# A nanobody on the helices and loops of a UPF0201 protein

The surface that this nanobody covered on its target, the UPF0201 protein KBH31_01360 from Methanomassiliicoccales, was built from helical segments and their adjoining loops. It offered nonpolar side chains, charged groups and accessible backbone close together.

Target sequence: MIVTAKARVFPTEDGEKVRRALLNIFPTAETAYDGDALVATARDLDRFREVLRNHRILDSARAVLLRGLSEDGLRFQLNKQAAFVGKVSFVEGGAPLGAIEVLVADDALEALIDDVAPRTVDGEVP

Starting nanobody sequence: QVQLQESGGGLVQPGGSLRLSCTASESISSMIFMGWYRQISGKERELVARIATKTEFEDYSDSVKGRFTITRDNTKNTVYLQMNSLKRGDTAVYYCNAFLYIGSRLRSIWGQGTQVTVSS

Co-folded model of the target and the binder:
Amino acid sequence: MIVTAKARVFPTEDGEKVRRALLNIFPTAETAYDGDALVATARDLDRFREVLRNHRILDSARAVLLRGLSEDGLRFQLNKQAAFVGKVSFVEGGAPLGAIEVLVADDALEALIDDVAPRTVDGEVP
Amino acid sequence: QVQLQESGGGLVQPGGSLRLSCTASESISSMIFMGWYRQISGKERELVARIATKTEFEDYSDSVKGRFTITRDNTKNTVYLQMNSLKRGDTAVYYCNAFLYIGSRLRSIWGQGTQVTVSS
């Protein structure tokens, strides 16, 4: 599994705050600039999984992740401001200062989605 | 290799209905999604509707929500697209799609396409 999270750093933004937003959700990531964007590369989704479960947003997250499947892998977008405070909020329409664009490459993405955002029964993971 | 057999296209008046069918040559429970895309003349192919083959997840484009319904019958390896309240803007070639792992790679398998024409 390879996780790539990319966020453009606009001239009006503090790059260290954008880096903090990335590392709050992907704390094992190595970060580097690629032009005007910060790129975080990780090999796990452990914190992302934990945040989804703690905030009880699993059913909505699962739908977003399933919609993000393509031949390129799993793609989704996160709100930068939410990530800065350690929360996950999905973006599906764009944001004024861009979003955190996430790409997950794995050979078993259906099983990965089931682990990260499992189906719930009566609001509980079975 | 998975083969997809489509049927049900045709000519219909605005406000009319059509039902598309797509049958796969193997069990659809081995796939992630089955569904329908369309290509309106002069535009890129776009999602219409898709359904997970193992769970109850369905995904519709905003332009068809409330008018189109996707269903599946796993015992017949078939998905259906019920198209109601058809508009002239729904005129397109409709393609069945199967989305699955082939080896370690995600792949789309496409049907040949069926023409849907909404005209008075």
């Amino acid at each position: 599994m390879i996780v790539t999270a990319k966020a453009r750093v606009f001239p009006t933004e503090d790059g260290e705050k954008v880096r903090r937003a990335l590392l709050n959700i992907f704390p094992t990531a190595e970060t580097a600039y690629d032009g005007d964007a910060l790129v975080a590369t990780a090999r796990d989704l452990d914190r992302f999984r934990e945040v989804l479960r703690n905030h009880r947003i699993l059913d909505s997250a699962r739908a977003v992740l399933l919609r993000g499947l393509s031949e390129d892998g799993l793609r989704f977008q996160l709100n930068k401001q939410a990530a800065f405070v350690g929360k996950v909020s999905f973006v599906e329409g764009g944001a004024p200062l861009g979003a955190i664009e996430v790409l997950v490459a794995d050979d078993a993405l259906e099983a990965l989605i089931d682990d990260v955002a499992p189906r719930t029964v009566d609001g509980e993971v079975p | 290799q998975v083969q997809l057999q489509e049927s049900g296209g045709g000519l219909v008046q605005p406000g009319g209905s059509l039902r598309l069918s797509c049958t796969a040559s193997e069990s659809i429970s081995s796939m992630i999604f089955m569904g329908w895309y369309r290509q309106i003349s002069g535009k890129e192919r776009e999602l219409v509707a898709r359904i997970a083959t193992k769970t109850e997840f369905e995904d519709y484009s905003d332009s068809v929500k409330g008018r189109f319904t996707i269903t599946r019958d796993n015992t017949k390896n078939t998905v259906y697209l019920q198209m109601n309240s058809l508009k002239r803007g729904d005129t397109a070639v409709y393609y069945c799609n199967a989305f699955l792992y082939i080896g370690s790679r995600l792949r789309s398998i496409w049907g040949q396409g069926t023409q849907v024409t909404v005209s008075s």

On the target, helical Arg62, Ala63, Leu66 and Arg67 led into a loop bearing Leu69, Ser70, Glu71 and Gly73. Another loop, with Asp106, Asp107 and Ala108, ran into helical Leu109 and Glu110. Residues are numbered sequentially along each chain, without an antibody numbering scheme. All structures and outcomes here were computed rather than measured, so every effect on binding is a prediction.

## 1. Arginine 107 to lysine

Where binder arginine 107 was changed to lysine, predicted affinity fell steeply below that of the starting design. Arg107, in CDR3, had only grazed target Glu71, yet the lysine variant could not be placed reliably on the target. The edit preserved the positive charge, and so slight a contact did not explain so large a loss. Arginine stayed.

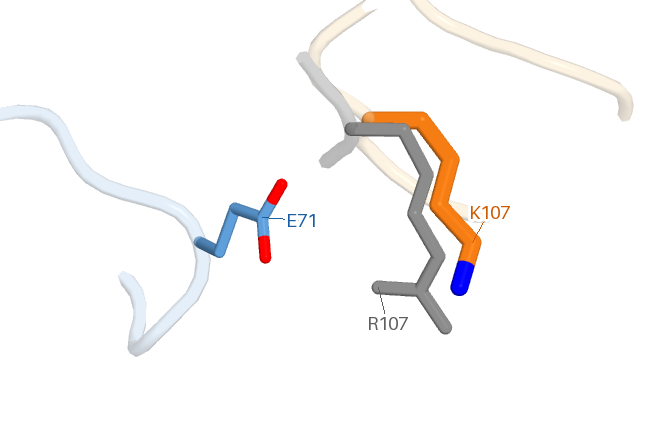
Binder arginine 107 (gray) to lysine (orange) near target Glu71 (blue), with the variant laid onto the earlier design's pose. Each close-up shows one of several predicted models, with close polar atoms joined by dashes; a bond that most other predictions lack is treated as absent in the text.

## 2. Phenylalanine 57 to lysine

Following the edit of binder phenylalanine 57 to lysine, the complex was predicted to be far less stable. The CDR2 ring had rested against target Ala63 and Leu66, whereas the variant had no dependable binding position. A flexible, charged side chain was probably a poor cover for this nonpolar patch of helix, and the edit was dropped.

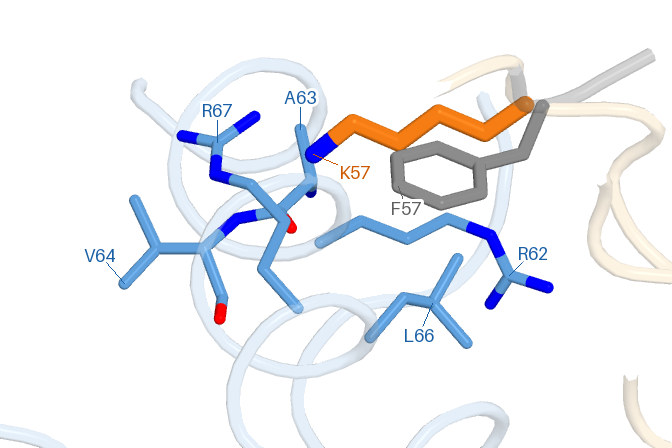
Binder phenylalanine 57 to lysine, overlaid on the earlier pose beside target Ala63, Leu66 and Arg67.

## 3. Leucine 106 to isoleucine

Once binder leucine 106 was changed to isoleucine, expected affinity was much lower. Leu106 of CDR3 had lain against target Ser70 and Glu71, and with isoleucine the arrangement of the complex became uncertain. The edit merely moved a branch closer to the backbone, and the contacts did not account for the size of the effect. Leucine was retained.

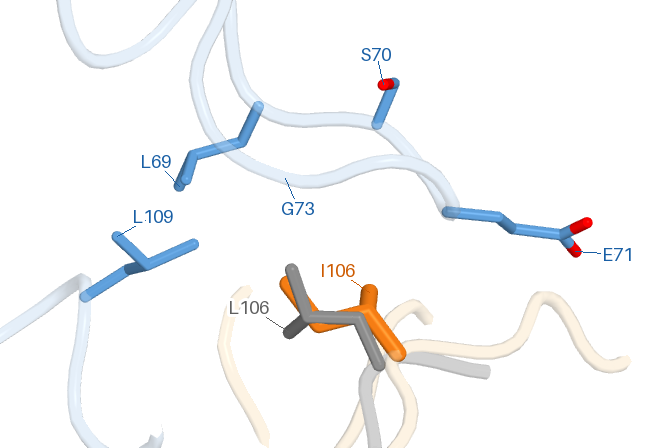
Binder leucine 106 to isoleucine, with target Leu69, Ser70, Glu71 and Gly73.

## 4. Isoleucine 32 to tyrosine

With binder isoleucine 32 changed to tyrosine, the modelled grip on the target loosened sharply. Ile32, in CDR1, had packed against target Glu110, but the variant gave no trustworthy contacts to compare. The larger aromatic ring may not have fitted a space that suited a compact aliphatic group. The edit was set aside.

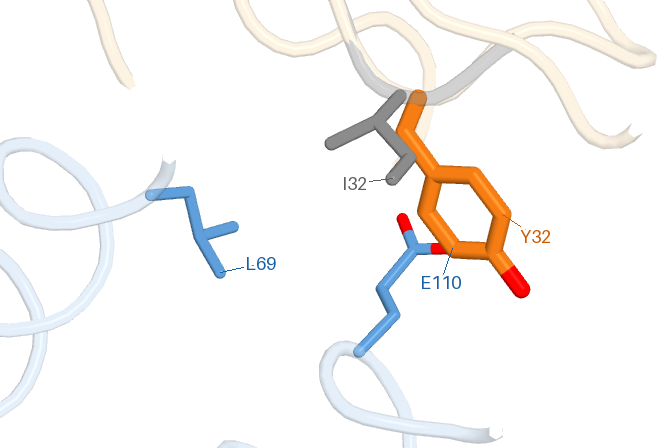
Binder isoleucine 32 to tyrosine, overlaid on the earlier pose near target Leu69 and Glu110.

## 5. Arginine 107 to histidine

Changing the nanobody's arginine 107 to histidine made for a far worse predicted binder. Arginine's glancing contact with target Glu71 gave way to an ill-defined complex. Histidine is shorter and mostly neutral, but charge alone seemed an unlikely cause, since lysine had also fared badly. The starting design was kept.

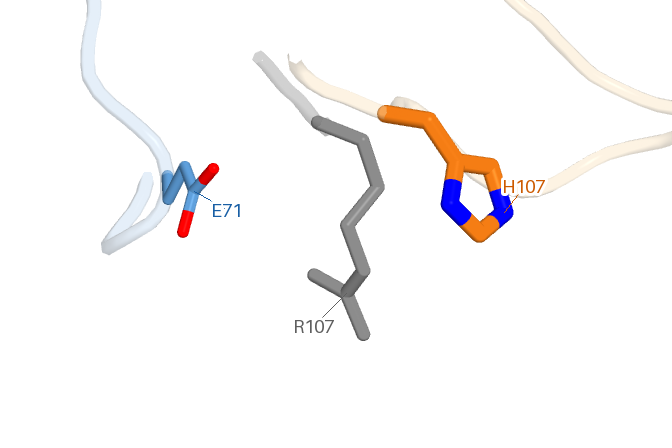
Binder arginine 107 to histidine, superimposed on the earlier pose beside target Glu71.

## 6. Phenylalanine 33 to glutamate

The prediction for binder phenylalanine 33 to glutamate placed it far below the best design so far. This CDR1 ring had covered target Leu66 and Leu69, where helix met loop, and no convincing placement emerged without it. Burying a carboxylate against leucines costs hydration and supplies no polar partner, which plausibly explained the loss. Phenylalanine remained.

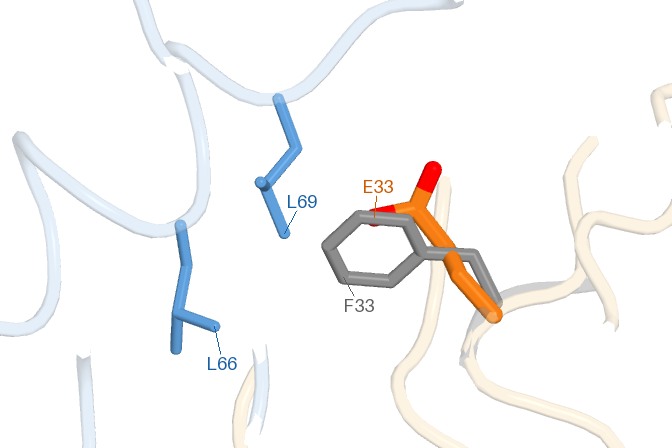
Binder phenylalanine 33 to glutamate, overlaid on the earlier pose with target Leu66 and Leu69.

## 7. Arginine 107 to asparagine

Where binder arginine 107 was changed to asparagine, computed affinity dropped heavily. The light touch on target Glu71 again offered little explanation, and the variant's position was unresolved. Since lysine, histidine and asparagine all failed to replace it, arginine may have helped to hold CDR3 in shape. It was left in place.

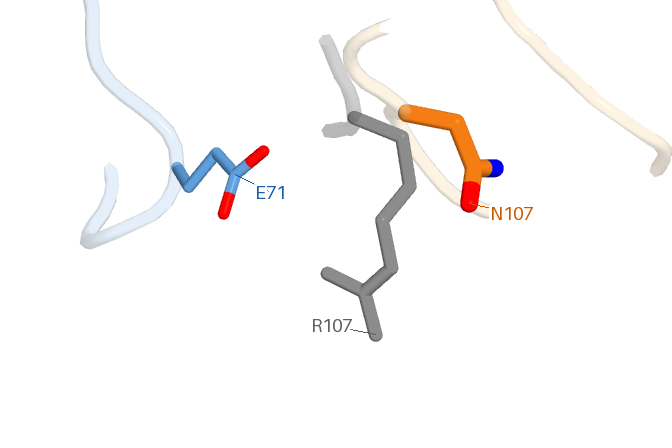
Binder arginine 107 to asparagine, superimposed on the earlier pose near target Glu71.

## 8. Tyrosine 101 to histidine

Following the edit of binder tyrosine 101 to histidine, the modelled complex was much less stable. Tyr101 of CDR3 had hydrogen-bonded to the backbone of target Asp106, Ala108 and Leu109 while leaning on Asp107 and Ala108. No reliable geometry emerged with histidine, whose shorter side chain probably could not reproduce that combination of bonding and packing. The starting sequence was still the best design so far.

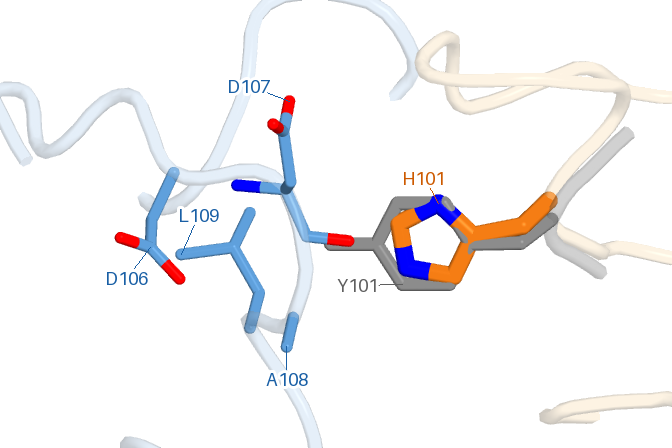
Binder tyrosine 101 to histidine, with target Asp106, Asp107, Ala108 and Leu109.

## 9. Threonine 55 to glutamine

Once binder threonine 55 was changed to glutamine, predicted affinity was higher. Thr55, in CDR2, had packed against target Arg119, whereas Gln55 formed a hydrogen bond with target Arg62. Glutamine reaches farther than threonine, and its amide oxygen is a good acceptor for arginine, so the new bond was a likely source of the gain. The edit was carried forward.

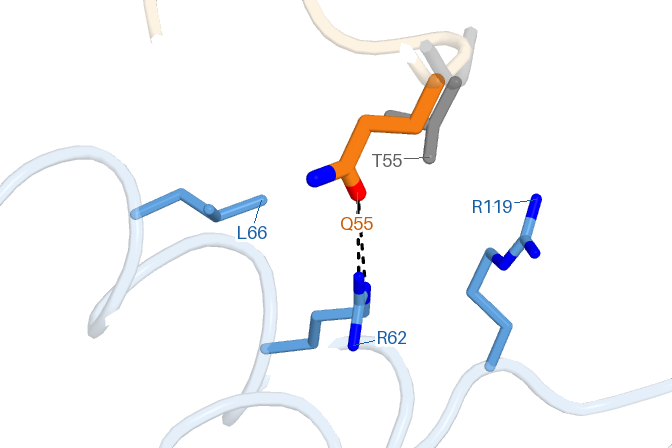
Binder threonine 55 to glutamine, with target Arg62, Leu66 and Arg119.

## 10. Isoleucine 32 to tyrosine alongside Gln55

When binder isoleucine 32 was changed to tyrosine in the Gln55 design, the predicted grip loosened greatly. As in step 4, a design that packed against target Glu110 became one with no clear seat on the target. The gain in CDR2 apparently did nothing to accommodate a bulky ring here, and isoleucine stayed.

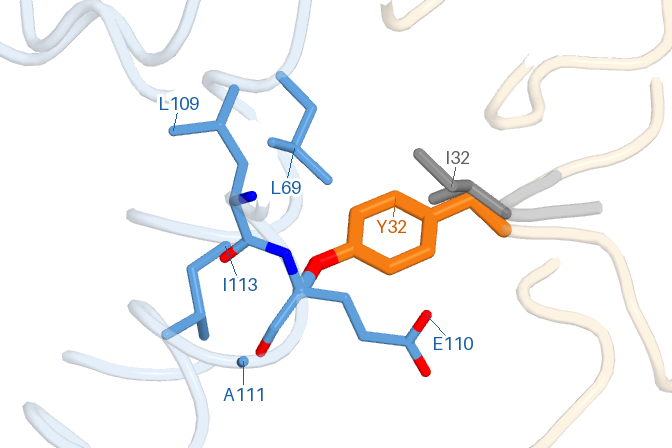
Binder isoleucine 32 to tyrosine, with target Leu69, Leu109, Glu110 and Ile113.

## 11. Phenylalanine 99 to leucine

Changing the nanobody's phenylalanine 99 to leucine made for a far better predicted binder. Leu99, in CDR3, lay against target Leu69, Ser70 and Glu71 just as the ring had, and binder Ser108 gained packing against Glu71. The smaller side chain may have let CDR3 settle more closely on the target loop while keeping the contact nonpolar. The sequence with Gln55 and Leu99 became the best design so far.

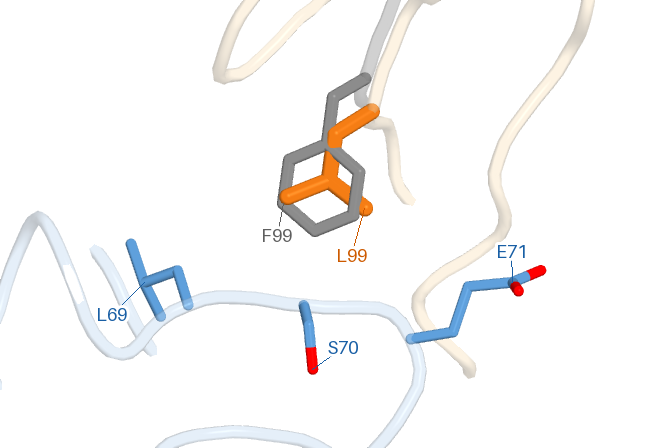
Binder phenylalanine 99 to leucine, with target Leu69, Ser70 and Glu71.

## 12. Leucine 106 to isoleucine alongside Gln55 and Leu99

This time, the prediction for binder leucine 106 to isoleucine placed it about level with the best design so far. Leu106 now reached target Gly73 as well as Ser70 and Glu71, and isoleucine gave up only Gly73. The contrast with step 3 suggested that tolerance at this position depended on the rest of the interface. With no clear gain, leucine was kept.

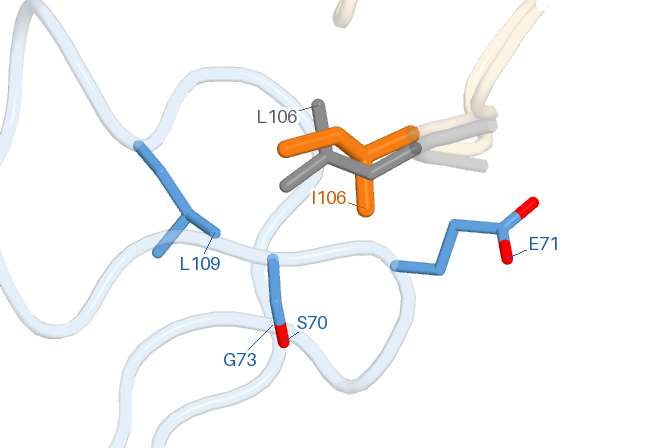
Binder leucine 106 to isoleucine, with target Ser70, Glu71, Gly73 and Leu109.

## 13. Leucine 99 to glutamine

Where binder leucine 99 was changed to glutamine, expected affinity fell sharply. Leucine had fitted against target Leu69, Ser70 and Glu71, while the variant lacked a credible binding arrangement. The two side chains are broadly similar in size, which pointed to the polar amide as the likely problem beside target Leu69. The edit was discarded.

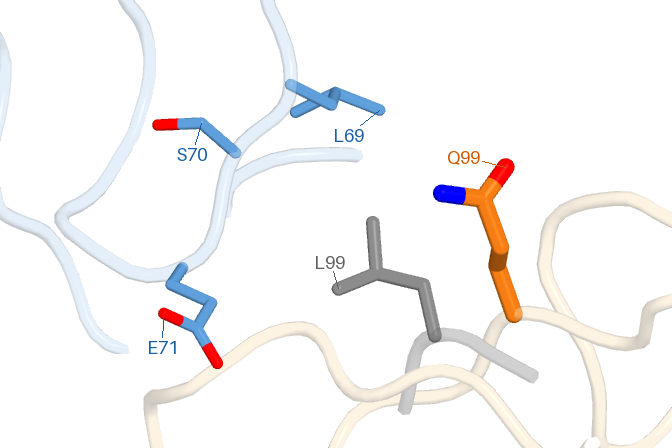
Binder leucine 99 to glutamine, with target Leu69, Ser70 and Glu71.

## 14. Aspartate 59 to glutamate

Following the edit of binder aspartate 59 to glutamate, the complex was predicted to be about equally stable. Either acid at this CDR2 position rested against target Arg67, although in the variant binder Leu106 lost its packing on target Glu71. With the charge and partner unchanged, the extra length seemed to matter little. Aspartate was retained.

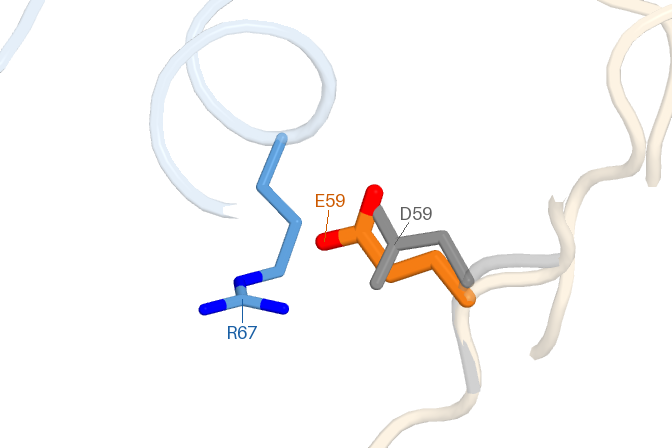
Binder aspartate 59 to glutamate, beside target Arg67.

## 15. Leucine 99 to glycine

Once binder leucine 99 was changed to glycine, computed affinity was far lower. No side chain remained to meet target Leu69, Ser70 and Glu71, and the nanobody could not be positioned with any certainty. Lost packing and a more flexible CDR3 may both have contributed. Leucine stayed, apparently supplying enough nonpolar bulk without the excess of phenylalanine.

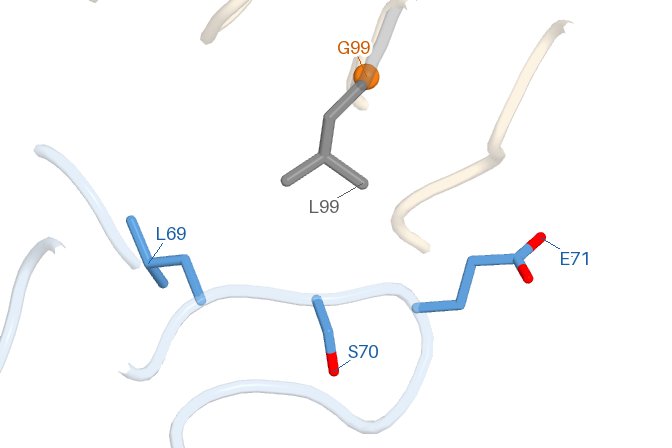
Binder leucine 99 to glycine, overlaid on the earlier pose with target Leu69, Ser70 and Glu71.

## 16. Isoleucine 32 to lysine

With binder isoleucine 32 changed to lysine, the modelled grip weakened severely. Isoleucine had packed against target Glu110, and although lysine could in principle pair with that acid, no well-defined complex resulted. Binder Lys54 already formed a salt bridge with Glu110, so position 32 probably served through compact nonpolar packing, a reading that also fitted the tyrosine results. The edit was not kept.

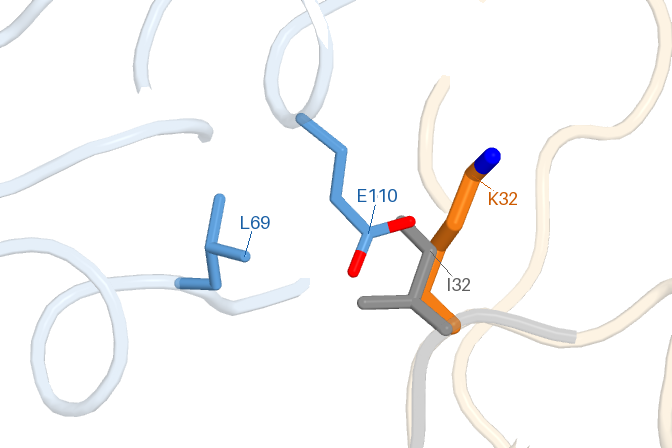
Binder isoleucine 32 to lysine, with target Leu69 and Glu110.

## 17. Leucine 106 to threonine

Changing the nanobody's leucine 106 to threonine made for an essentially unchanged binder in the prediction. Leucine's packing on target Ser70, Glu71 and Gly73 was replaced by hydrogen bonds to the backbone of Ser70 and Glu71. Meanwhile, binder Ser108 lost both its backbone hydrogen bond to Glu71 and its packing there. Gains and losses appeared to cancel, and leucine remained.

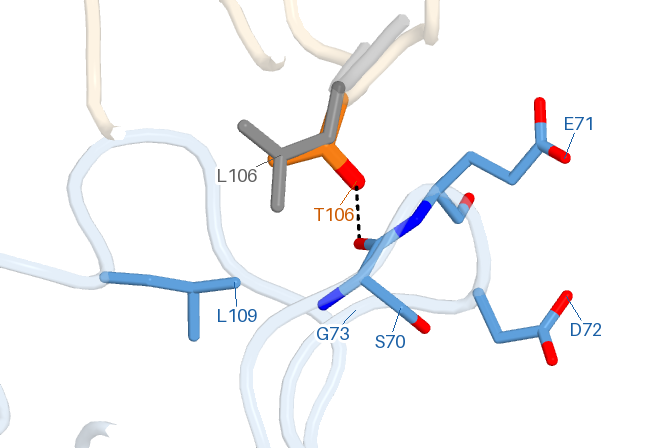
Binder leucine 106 to threonine, with target Ser70, Glu71, Asp72 and Gly73.

## 18. Tyrosine 101 to valine

The prediction for binder tyrosine 101 to valine placed it below the best design so far. Tyrosine had bonded to the backbone of target Asp106 and Leu109 and packed against Asp107 and Ala108. Valine, short and without a hydroxyl, made no lasting contact. Binder Ser104 came to rest on target Asp107, perhaps softening the loss, while binder Leu106 lost its packing on target Glu71. Tyrosine was kept.

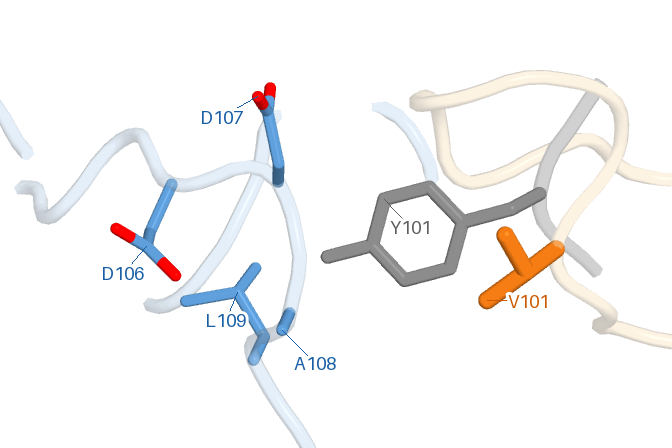
Binder tyrosine 101 to valine, with target Asp106, Asp107, Ala108 and Leu109.

## The final design and what the target favored

The best design overall carried two edits, threonine 55 to glutamine and phenylalanine 99 to leucine. It was predicted to bind far better than the starting nanobody, and its interface was modelled with confidence.

Final nanobody sequence: QVQLQESGGGLVQPGGSLRLSCTASESISSMIFMGWYRQISGKERELVARIATKQEFEDYSDSVKGRFTITRDNTKNTVYLQMNSLKRGDTAVYYCNALLYIGSRLRSIWGQGTQVTVSS

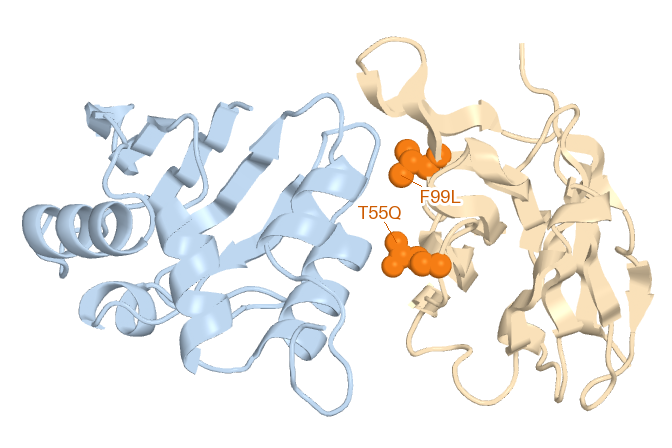
The whole final complex, with the target pale blue, the binder pale orange and the edited side chains Gln55 and Leu99 as orange spheres.

The predictions favored nonpolar cover over target Ala63, Leu66 and Leu69, supplied by the rings of binder Phe33 and Phe57 and by a medium-sized aliphatic side chain at position 99. They also favored compact Ile32 against target Glu110. Polar groups did well where they had reach, with binder Gln55 bonding to target Arg62 and binder Tyr101 to the backbone of target Asp106 and Leu109.

Binder Arg50 bonded to the backbone of target Leu66, Arg67 and Leu69, binder Lys54 paired with target Glu110, and binder Ser108 held target Glu71, although none of these positions was varied. In the improved binder, position 59 accepted either acid, and position 106 accepted isoleucine or threonine without benefit.

In the binder, the predictions argued against charged replacements for the rings at 33 and 57, tyrosine or lysine at 32, glutamine or glycine at 99, and shorter side chains at 101. They also favored keeping Arg107, for which every replacement tried in the starting design was very costly despite its faint contact with the target.